# A nanobody against PTS sugar transporter subunit IIA

A histidine flanked by hydrophobic side chains marks this site on PTS sugar transporter subunit IIA from *Anaerococcus*, the target of a 112-residue nanobody. All structures and binding changes here were predicted by computer, and none was measured at the bench.

Target sequence: MLSDILFLERMSKVDKVNDWETAIEIATKPLIDDESVKSEYVNDMISSINKYGPYIVIDDYIAIPHAISEENVNKQSMSLLSIKEPVDLLGNPVKLFIVLAPEDRDSHMQSLAELSELLMDEEKKDIFINGSLEEINELIKKGA

Starting nanobody: EVQLVESGGGLVQAGGSLRLSCVASGIRLSPFRMAWYRQPPGNERDWVATIKLRRTEYADSVKGRFTVSRDNAKNTLYLQMNSLEPEDTATYYCWDSFRLIWGQGTLVTVSS

Predicted structure:
């Protein structure tokens, strides 16, 4: 269930962030704080983006930062950062950073399917990008 | 075993069409972002097309001729290639950007 790994305590909302690296750091902080990931996981994600390009951008304004890192992920988890003003990610404006911490290449597939169904709906997508954290949390709880 | 397997390549005359398939084995196809690349003989791997959640993007050299799509029920990514030209000759690879894995490739040869 998406709601089991992404919930209100793992969500943040800010007005502006200077760059996409900082956005990923901020987005990941709740997972570091609850020990779902080590702080080094931030560098794993940044390194992967530098290596493969902006592969994490999956729709207008939406990125899902992730890396394959067995040593720096302690348990499967997700976090979310909503930003009012778009951040440039290698030529892509992004307002929503959803960090994914998989234990392996196939973890979270049900949660990813639930997330994709929510984001395919234009009204729900707008709530994820522009809505309050409470509105986002309610969508996830009602989910697929 | 988790892998991506391309098929549908072959020899075709210029002006012809082919449809490539990329089937995910042992896993579900990523719902978010996947891509096609190609490697012409003796050259580096070049980007061809990307499919995101609801948008597609194409290299200038293939716009209007190639169409990327996916069928989640069949666990398959497609590349429809029309109006093929000799410069389209390459090994074509699919790429799952979520898992950071490549397929093994399928060879397309376009003869004049």
């Amino acid at each position: 269930m998406l709601s089991d790994i992404l919930f209100l305590e793992r969500m943040s909302k800010v007005d502006k962030v200077n760059d996409w690296e900082t956005a990923i750091e901020i987005a990941t902080k709740p997972l570091i704080d609850d020990e779902s990931v080590k702080s080094e996981y931030v560098n794993d994600m940044i390194s992967s983006i530098n290596k493969y390009g902006p592969y994490i951008v999956i729709d207008d304004y939406i990125a899902i930062p992730h890396a394959i890192s067995e040593e720096n992920v302690n348990k499967q988890s997700m976090s979310l950062l909503s930003i009012k003003e778009p951040v440039d990610l290698l030529g892509n404006p992004v307002k929503l950073f959803i960090v994914l911490a998989p234990e392996d290449r196939d973890s979270h597939m049900q949660s990813l399917a639930e997330l994709s169904e929510l984001l395919m709906d234009e009204e729900k997508k707008d709530i994820f990008i522009n809505g309050s954290l409470e509105e986002i949390n309610e969508l996830i709880k009602k989910g697929a | 075993e988790v892998q991506l397997v391309e098929s549908g390549g072959g020899l075709v005359q210029a002006g012809g069409s082919l449809r490539l398939s990329c089937v995910a084995s042992g896993i579900r196809l990523s719902p978010f972002r996947m891509a096609w690349y190609r490697q012409p003989p003796g050259n580096e791997r070049d980007w061809v097309a990307t499919i995101k959640l609801r948008r597609t993007e194409y290299a200038d050299s293939v716009k209007g001729r190639f169409t990327v799509s996916r069928d989640n029920a069949k666990n398959t990514l497609y590349l429809q290639m029309n109006s093929l030209e000799p410069e389209d000759t390459a090994t074509y690879y699919c790429w799952d950007s979520f898992r950071l894995i490549w397929g093994q490739g399928t060879l397309v040869t376009v003869s004049s």

Residues are numbered sequentially along each chain, without an antibody numbering scheme. Each step applied its substitutions to the best design so far and was compared with it.

## The Ile58 loop and the Arg105 edge

Step 1 was R33K+L53T. The binder's Arg33, in CDR1, had lain against target Tyr55 and hydrogen-bonded to the backbone of Pro54 and Val57. Its Leu53, in CDR2, had paired backbones with target Ile58 and touched Asp59, Leu119 and Met120. The variant ranked worse and was dropped. It had no reliable pose, so lost hydrophobic cover from the smaller threonine is only a possible cause.

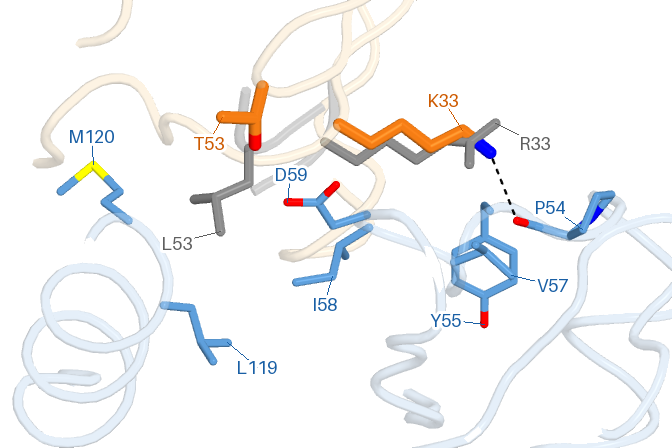
R33K+L53T near target Tyr55, Ile58 and Met120, with old side chains gray, new ones orange and target residues blue. Here and below, any dashes link polar atoms that lie close in one sampled model; some don't hold up in repeat predictions, and the text doesn't count them.

Step 2 combined R28T+R99H. The binder's Arg28 had only grazed target Met109, while Arg99 in CDR3 had rested on Arg105 and Met109 and hydrogen-bonded to Arg105. Predicted affinity rose, and both substitutions were carried forward. Thr28 settled against Met109, and its backbone bonded to target Asp106. His99 kept the old contacts and added a hydrogen bond to target His108. Less positive charge near Arg105 may have helped, though neither change was tested alone.

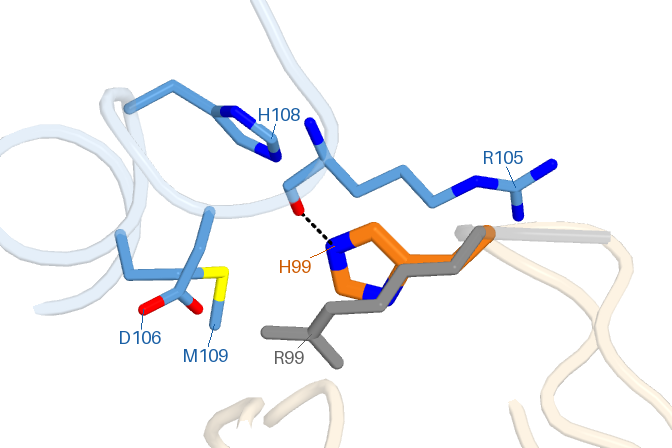
R99H beside target Arg105, Asp106, His108 and Met109.

## The hydrophobic patch and its rim

Step 3 introduced F32R+L53D. The binder's Phe32 had nestled among target Ile58, Ile64, Leu112, Leu115 and Ser116, with Leu53 covering the neighbouring Leu119 and Met120. Predicted affinity fell sharply, and the pair was discarded. The model could not place this variant with confidence. Burying charges on a largely nonpolar surface was probably costly, and Asp53 may also have been repelled by target Asp59.

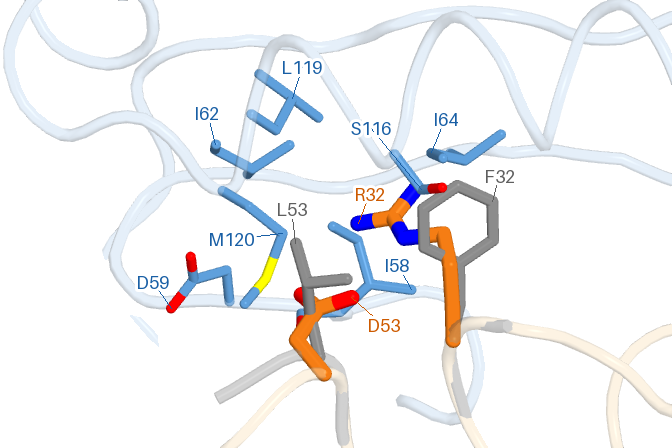
F32R+L53D laid onto the earlier design's pose, near target Ile58, Asp59, Ile64 and Leu119.

In step 4, R33Y+R54T replaced the binder arginine over target Tyr55 and the one that formed salt bridges with Asp59 and Glu122, close to Lys125. The ranking hardly moved, and the best design so far stood. Tyr33 still leaned on Tyr55, and Thr54 hydrogen-bonded to Asp59. The salt bridges may have been worth little, perhaps because they were exposed to water and offset by repulsion from Lys125.

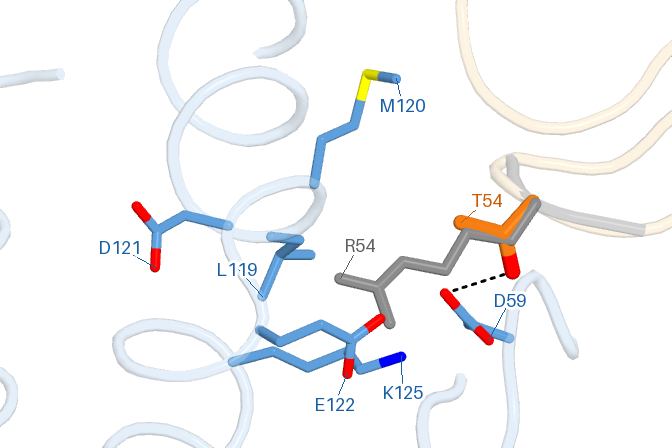
R54T near target Asp59, Met120, Glu122 and Lys125.

## Around His66

Step 5 made S97G+F98L in CDR3. The binder's Ser97 had brushed target Tyr55. Phe98 had contacted target Ile64, His66, Leu100 and Leu112, with a backbone hydrogen bond to His66. The design ranked better and became the best so far. Gly97 and Leu98 both bonded to His66 through their backbones, Leu98 fitted against Met109 and Leu112, and the binder's own Leu100 reached target Ile68. A flexible glycine beside a smaller hydrophobic residue plausibly let the loop sit closer.

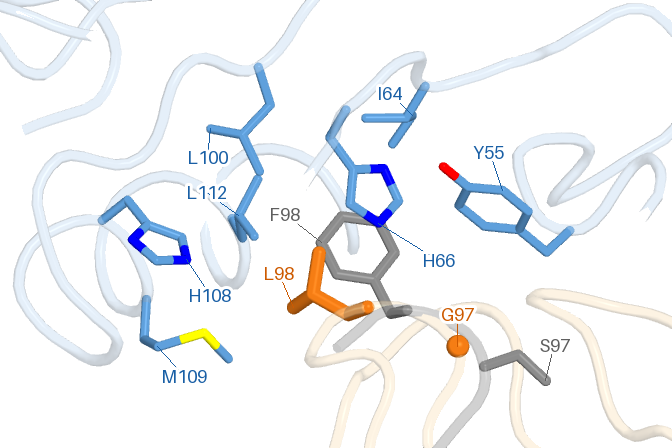
S97G+F98L around target Tyr55, His66, Met109 and Leu112.

Step 6, L53T+L98R, altered the binder leucine over target Leu119 and Met120 and the one against His66, Met109 and Leu112. A large decrease in predicted affinity ruled it out. No dependable pose emerged. Threonine at 53 had already appeared in a poorer design, and arginine at 98 would probably have pushed a charge into nonpolar surroundings.

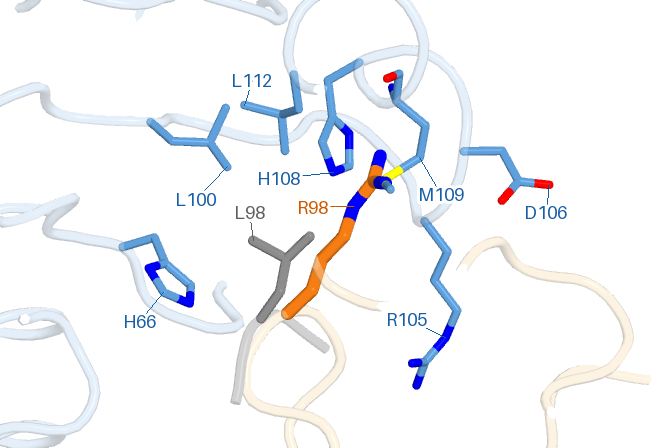
L98R laid onto the earlier design's pose, near target His66, Met109 and Leu112.

## Between Ile58 and the Ser116 helix

Step 7 tried I27F+F32Y. The binder's Ile27 had touched target Arg105, and Phe32 had sat among Ile58, Ile64, Leu112 and Ser116. Predicted affinity decreased, so neither was kept. Phe27 still met Arg105, while Tyr32 retained the packing and added hydrogen bonds to the backbone of Leu112 and Ser116. These contacts did not explain the loss, although burying a hydroxyl may have cost more than its bonds returned.

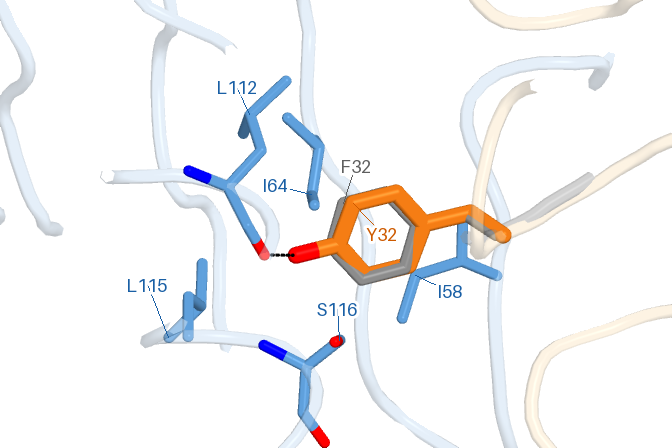
F32Y among target Ile58, Ile64, Leu112 and Ser116.

Step 8 was P31L+L53F. The binder's Pro31 had rested on target Ser116, and Leu53 had spanned Ile58, Asp59, Ser116, Leu119 and Met120. The variant ranked about level and was not adopted. Leu31 spread onto Ile58, Ile64 and Leu119, whereas Phe53 kept only Asp59 and Met120 and lost the backbone pairing with Ile58. One residue may have made up for what the other gave away.

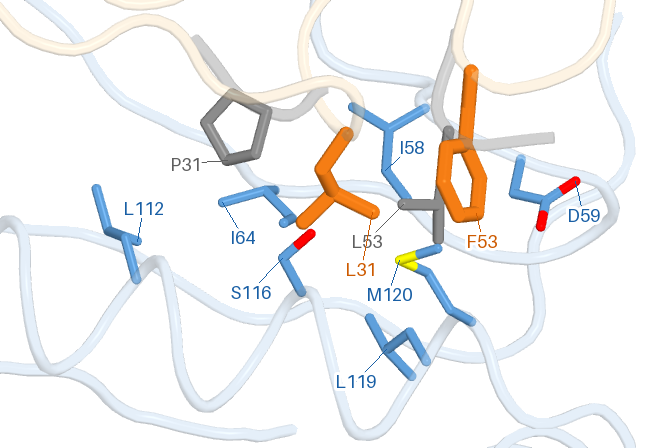
P31L+L53F near target Ile58, Ser116, Leu119 and Met120.

In step 9, F32I+R33H changed the binder's ring in the hydrophobic patch and its arginine over target Tyr55. Predicted affinity was essentially unchanged, and the earlier design stayed. Ile32 touched only Ile58 and Ile64, but binder Pro31 picked up Leu112. His33 lay against Tyr55 and bonded to its backbone. Such rearrangements seemed to absorb both the smaller side chain and the loss of Leu53's backbone bond to target Ile58.

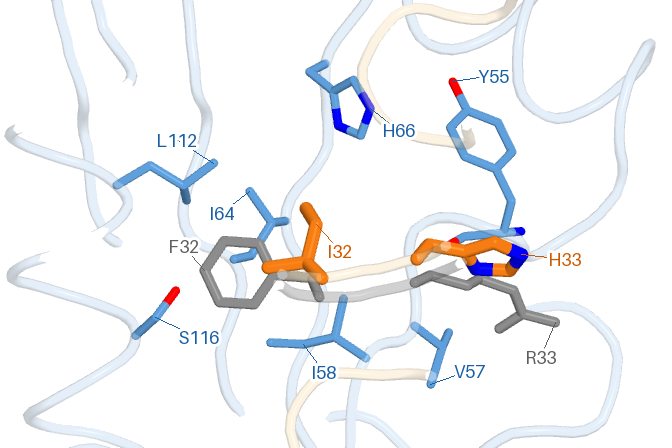
F32I+R33H near target Tyr55, Ile58, Ile64 and Leu112.

## The Leu119–Met120 surface and neighbouring contacts

Step 10 paired L53Q+L98M, at the binder leucines covering target Leu119 and Met120 on one side and His66, Met109 and Leu112 on the other. It ranked far worse and was set aside. The pose shifted, leaving Gln53 just brushing Asp59 and Met98 on Ile58, without the backbone bond to His66. Glutamine probably suited the nonpolar surface poorly, though methionine's share could not be separated.

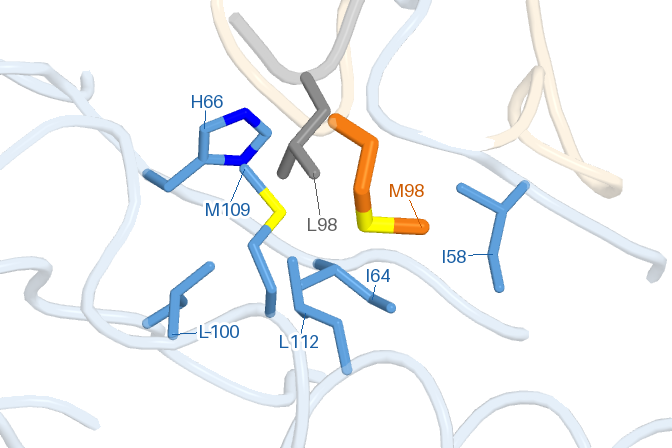
L98M with target Ile58, His66, Met109 and Leu112.

Step 11, F32L+L53F, exchanged the side chains of two binder residues that both touched target Ile58 and Ser116. Predicted affinity fell, and the exchange was rejected. Leu32 reached only Ile64 and Leu112. Phe53 contacted Ile58, Ser116 and Leu119 but lost Met120 and the backbone pairing. Both remained hydrophobic, which suggested that shape mattered too.

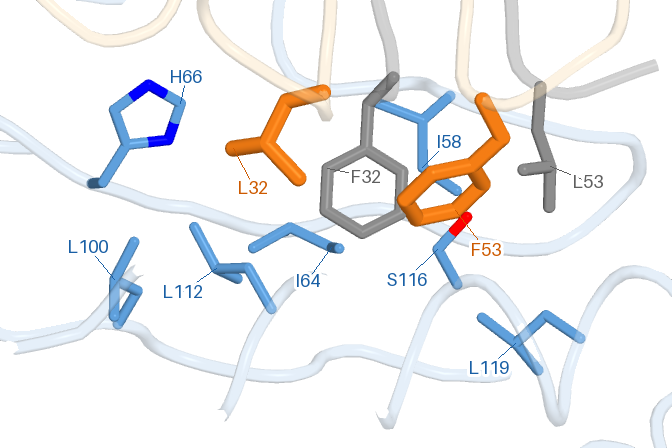
F32L+L53F near target Ile58, Ile64, Leu112 and Leu119.

Step 12 brought L53I+G97D. The binder's Leu53 had paired backbones with target Ile58, and Gly97 had bonded to His66. The result ranked worse and went no further. Ile53 still covered Ile58, Leu119 and Met120, but without the pairing, while Asp97 kept the His66 bond and touched Tyr55. Branching next to the backbone at 53, or a charge at 97, could have been responsible.

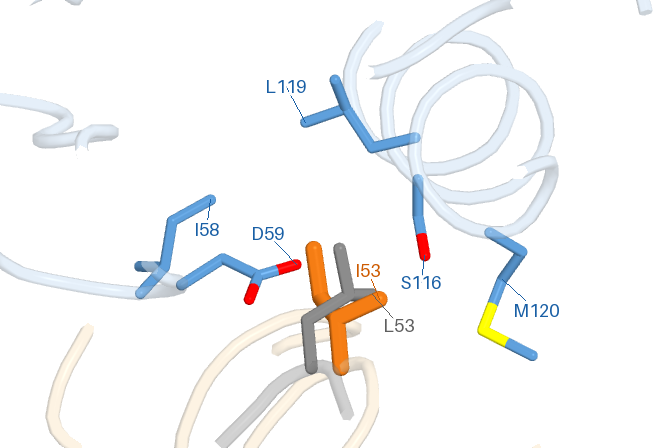
L53I beside target Ile58, Leu119 and Met120.

Step 13 tested R33I+L53K. The binder's Arg33 had bonded to the backbone of target Pro54 and Val57, and Leu53 had lain across Ile58, Leu119 and Met120. Predicted affinity dropped steeply, and both were discarded. Ile33 met Tyr55 and Ile58 without hydrogen bonding, and Lys53 scarcely reached Met120. Since other replacements at 33 had been tolerated, the lysine was the likelier cause.

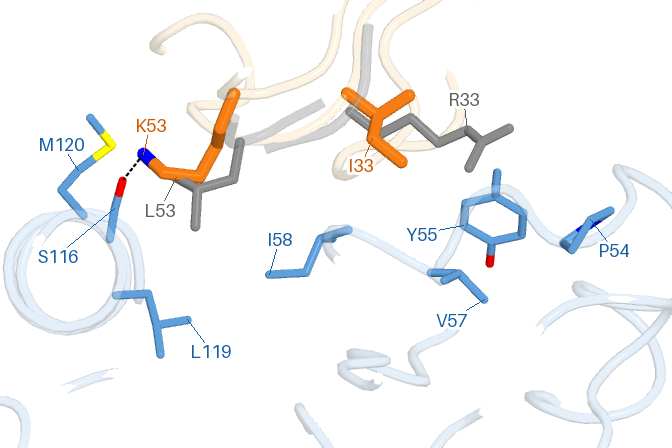
R33I+L53K near target Tyr55, Ile58, Leu119 and Met120.

## The flanks of the site

Step 14 joined F32I+H99F. The binder's Phe32 had occupied the hydrophobic patch, while His99, in the current model, only skimmed target Ile68, Arg105 and Met109. The variant ranked much worse and was not retained. Ile32 touched Ile58 and Leu112, Phe99 lay against Arg105 and Met109, and binder Leu100 lost target Ile68. F32I had been tolerated alongside R33H, so suspicion fell on Phe99, but the contacts hardly accounted for so large a loss.

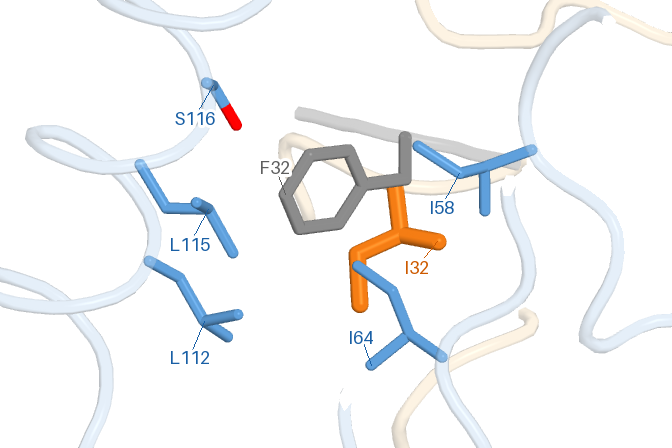
F32I among target Ile58, Ile64, Leu112 and Ser116.

Step 15 made K52L+R55S in CDR2. The binder's Lys52 had leaned on target Ile58, and Arg55 had formed a salt bridge with Asp60. Predicted affinity increased, and both substitutions were kept. Leu52 stayed on Ile58, while Ser55 made no lasting contact. Leucine was plausibly a better neighbour for isoleucine than a charged lysine, and the salt bridge appeared dispensable.

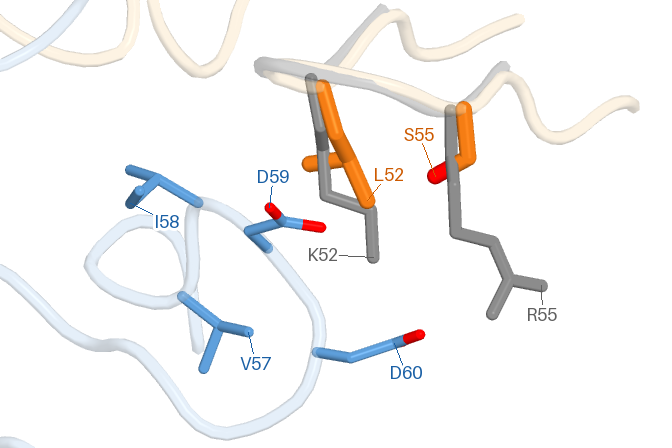
K52L+R55S beside target Val57, Ile58, Asp59 and Asp60.

## The whole interface

The best design overall carried R28T+K52L+R55S+S97G+F98L+R99H. It ranked far better than the starting nanobody, and its predicted interface was moderately confident.

Final nanobody: EVQLVESGGGLVQAGGSLRLSCVASGITLSPFRMAWYRQPPGNERDWVATILLRSTEYADSVKGRFTVSRDNAKNTLYLQMNSLEPEDTATYYCWDGLHLIWGQGTLVTVSS

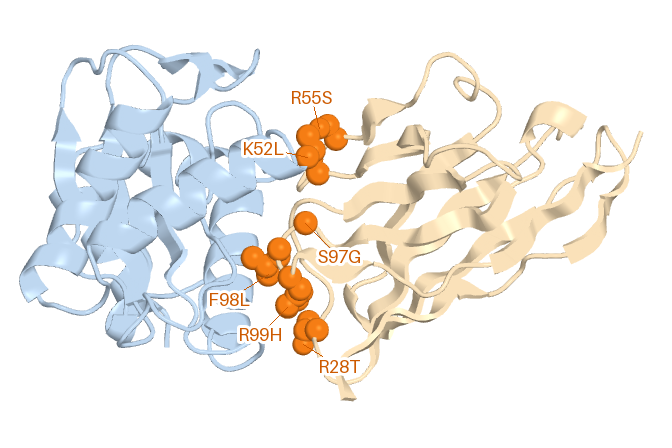
The final complex, with the target pale blue, the binder pale orange and side chains that differ from the start as orange spheres.

## What the target wants

The predictions favored hydrophobic cover over target Ile58, Ile64, Leu112, Leu119 and Met120, supplied by binder Phe32, Leu52 and Leu53. Leucine at 53 also allowed backbone pairing with Ile58, and no design replacing it ranked better. At target His66, they favored glycine at binder position 97 and a compact hydrophobic leucine at 98, both bonding through the backbone. Near target Arg105 and Met109, binder Thr28 and His99 together were preferred to arginines.

Binder position 33 accepted arginine, tyrosine or histidine against target Tyr55, and the salt bridges from positions 54 and 55 looked optional. The predictions argued against polar or charged side chains at 53, charges at 32, 97 or 98, and probably phenylalanine at 99. Because substitutions always came in pairs, each single-position preference remains an inference.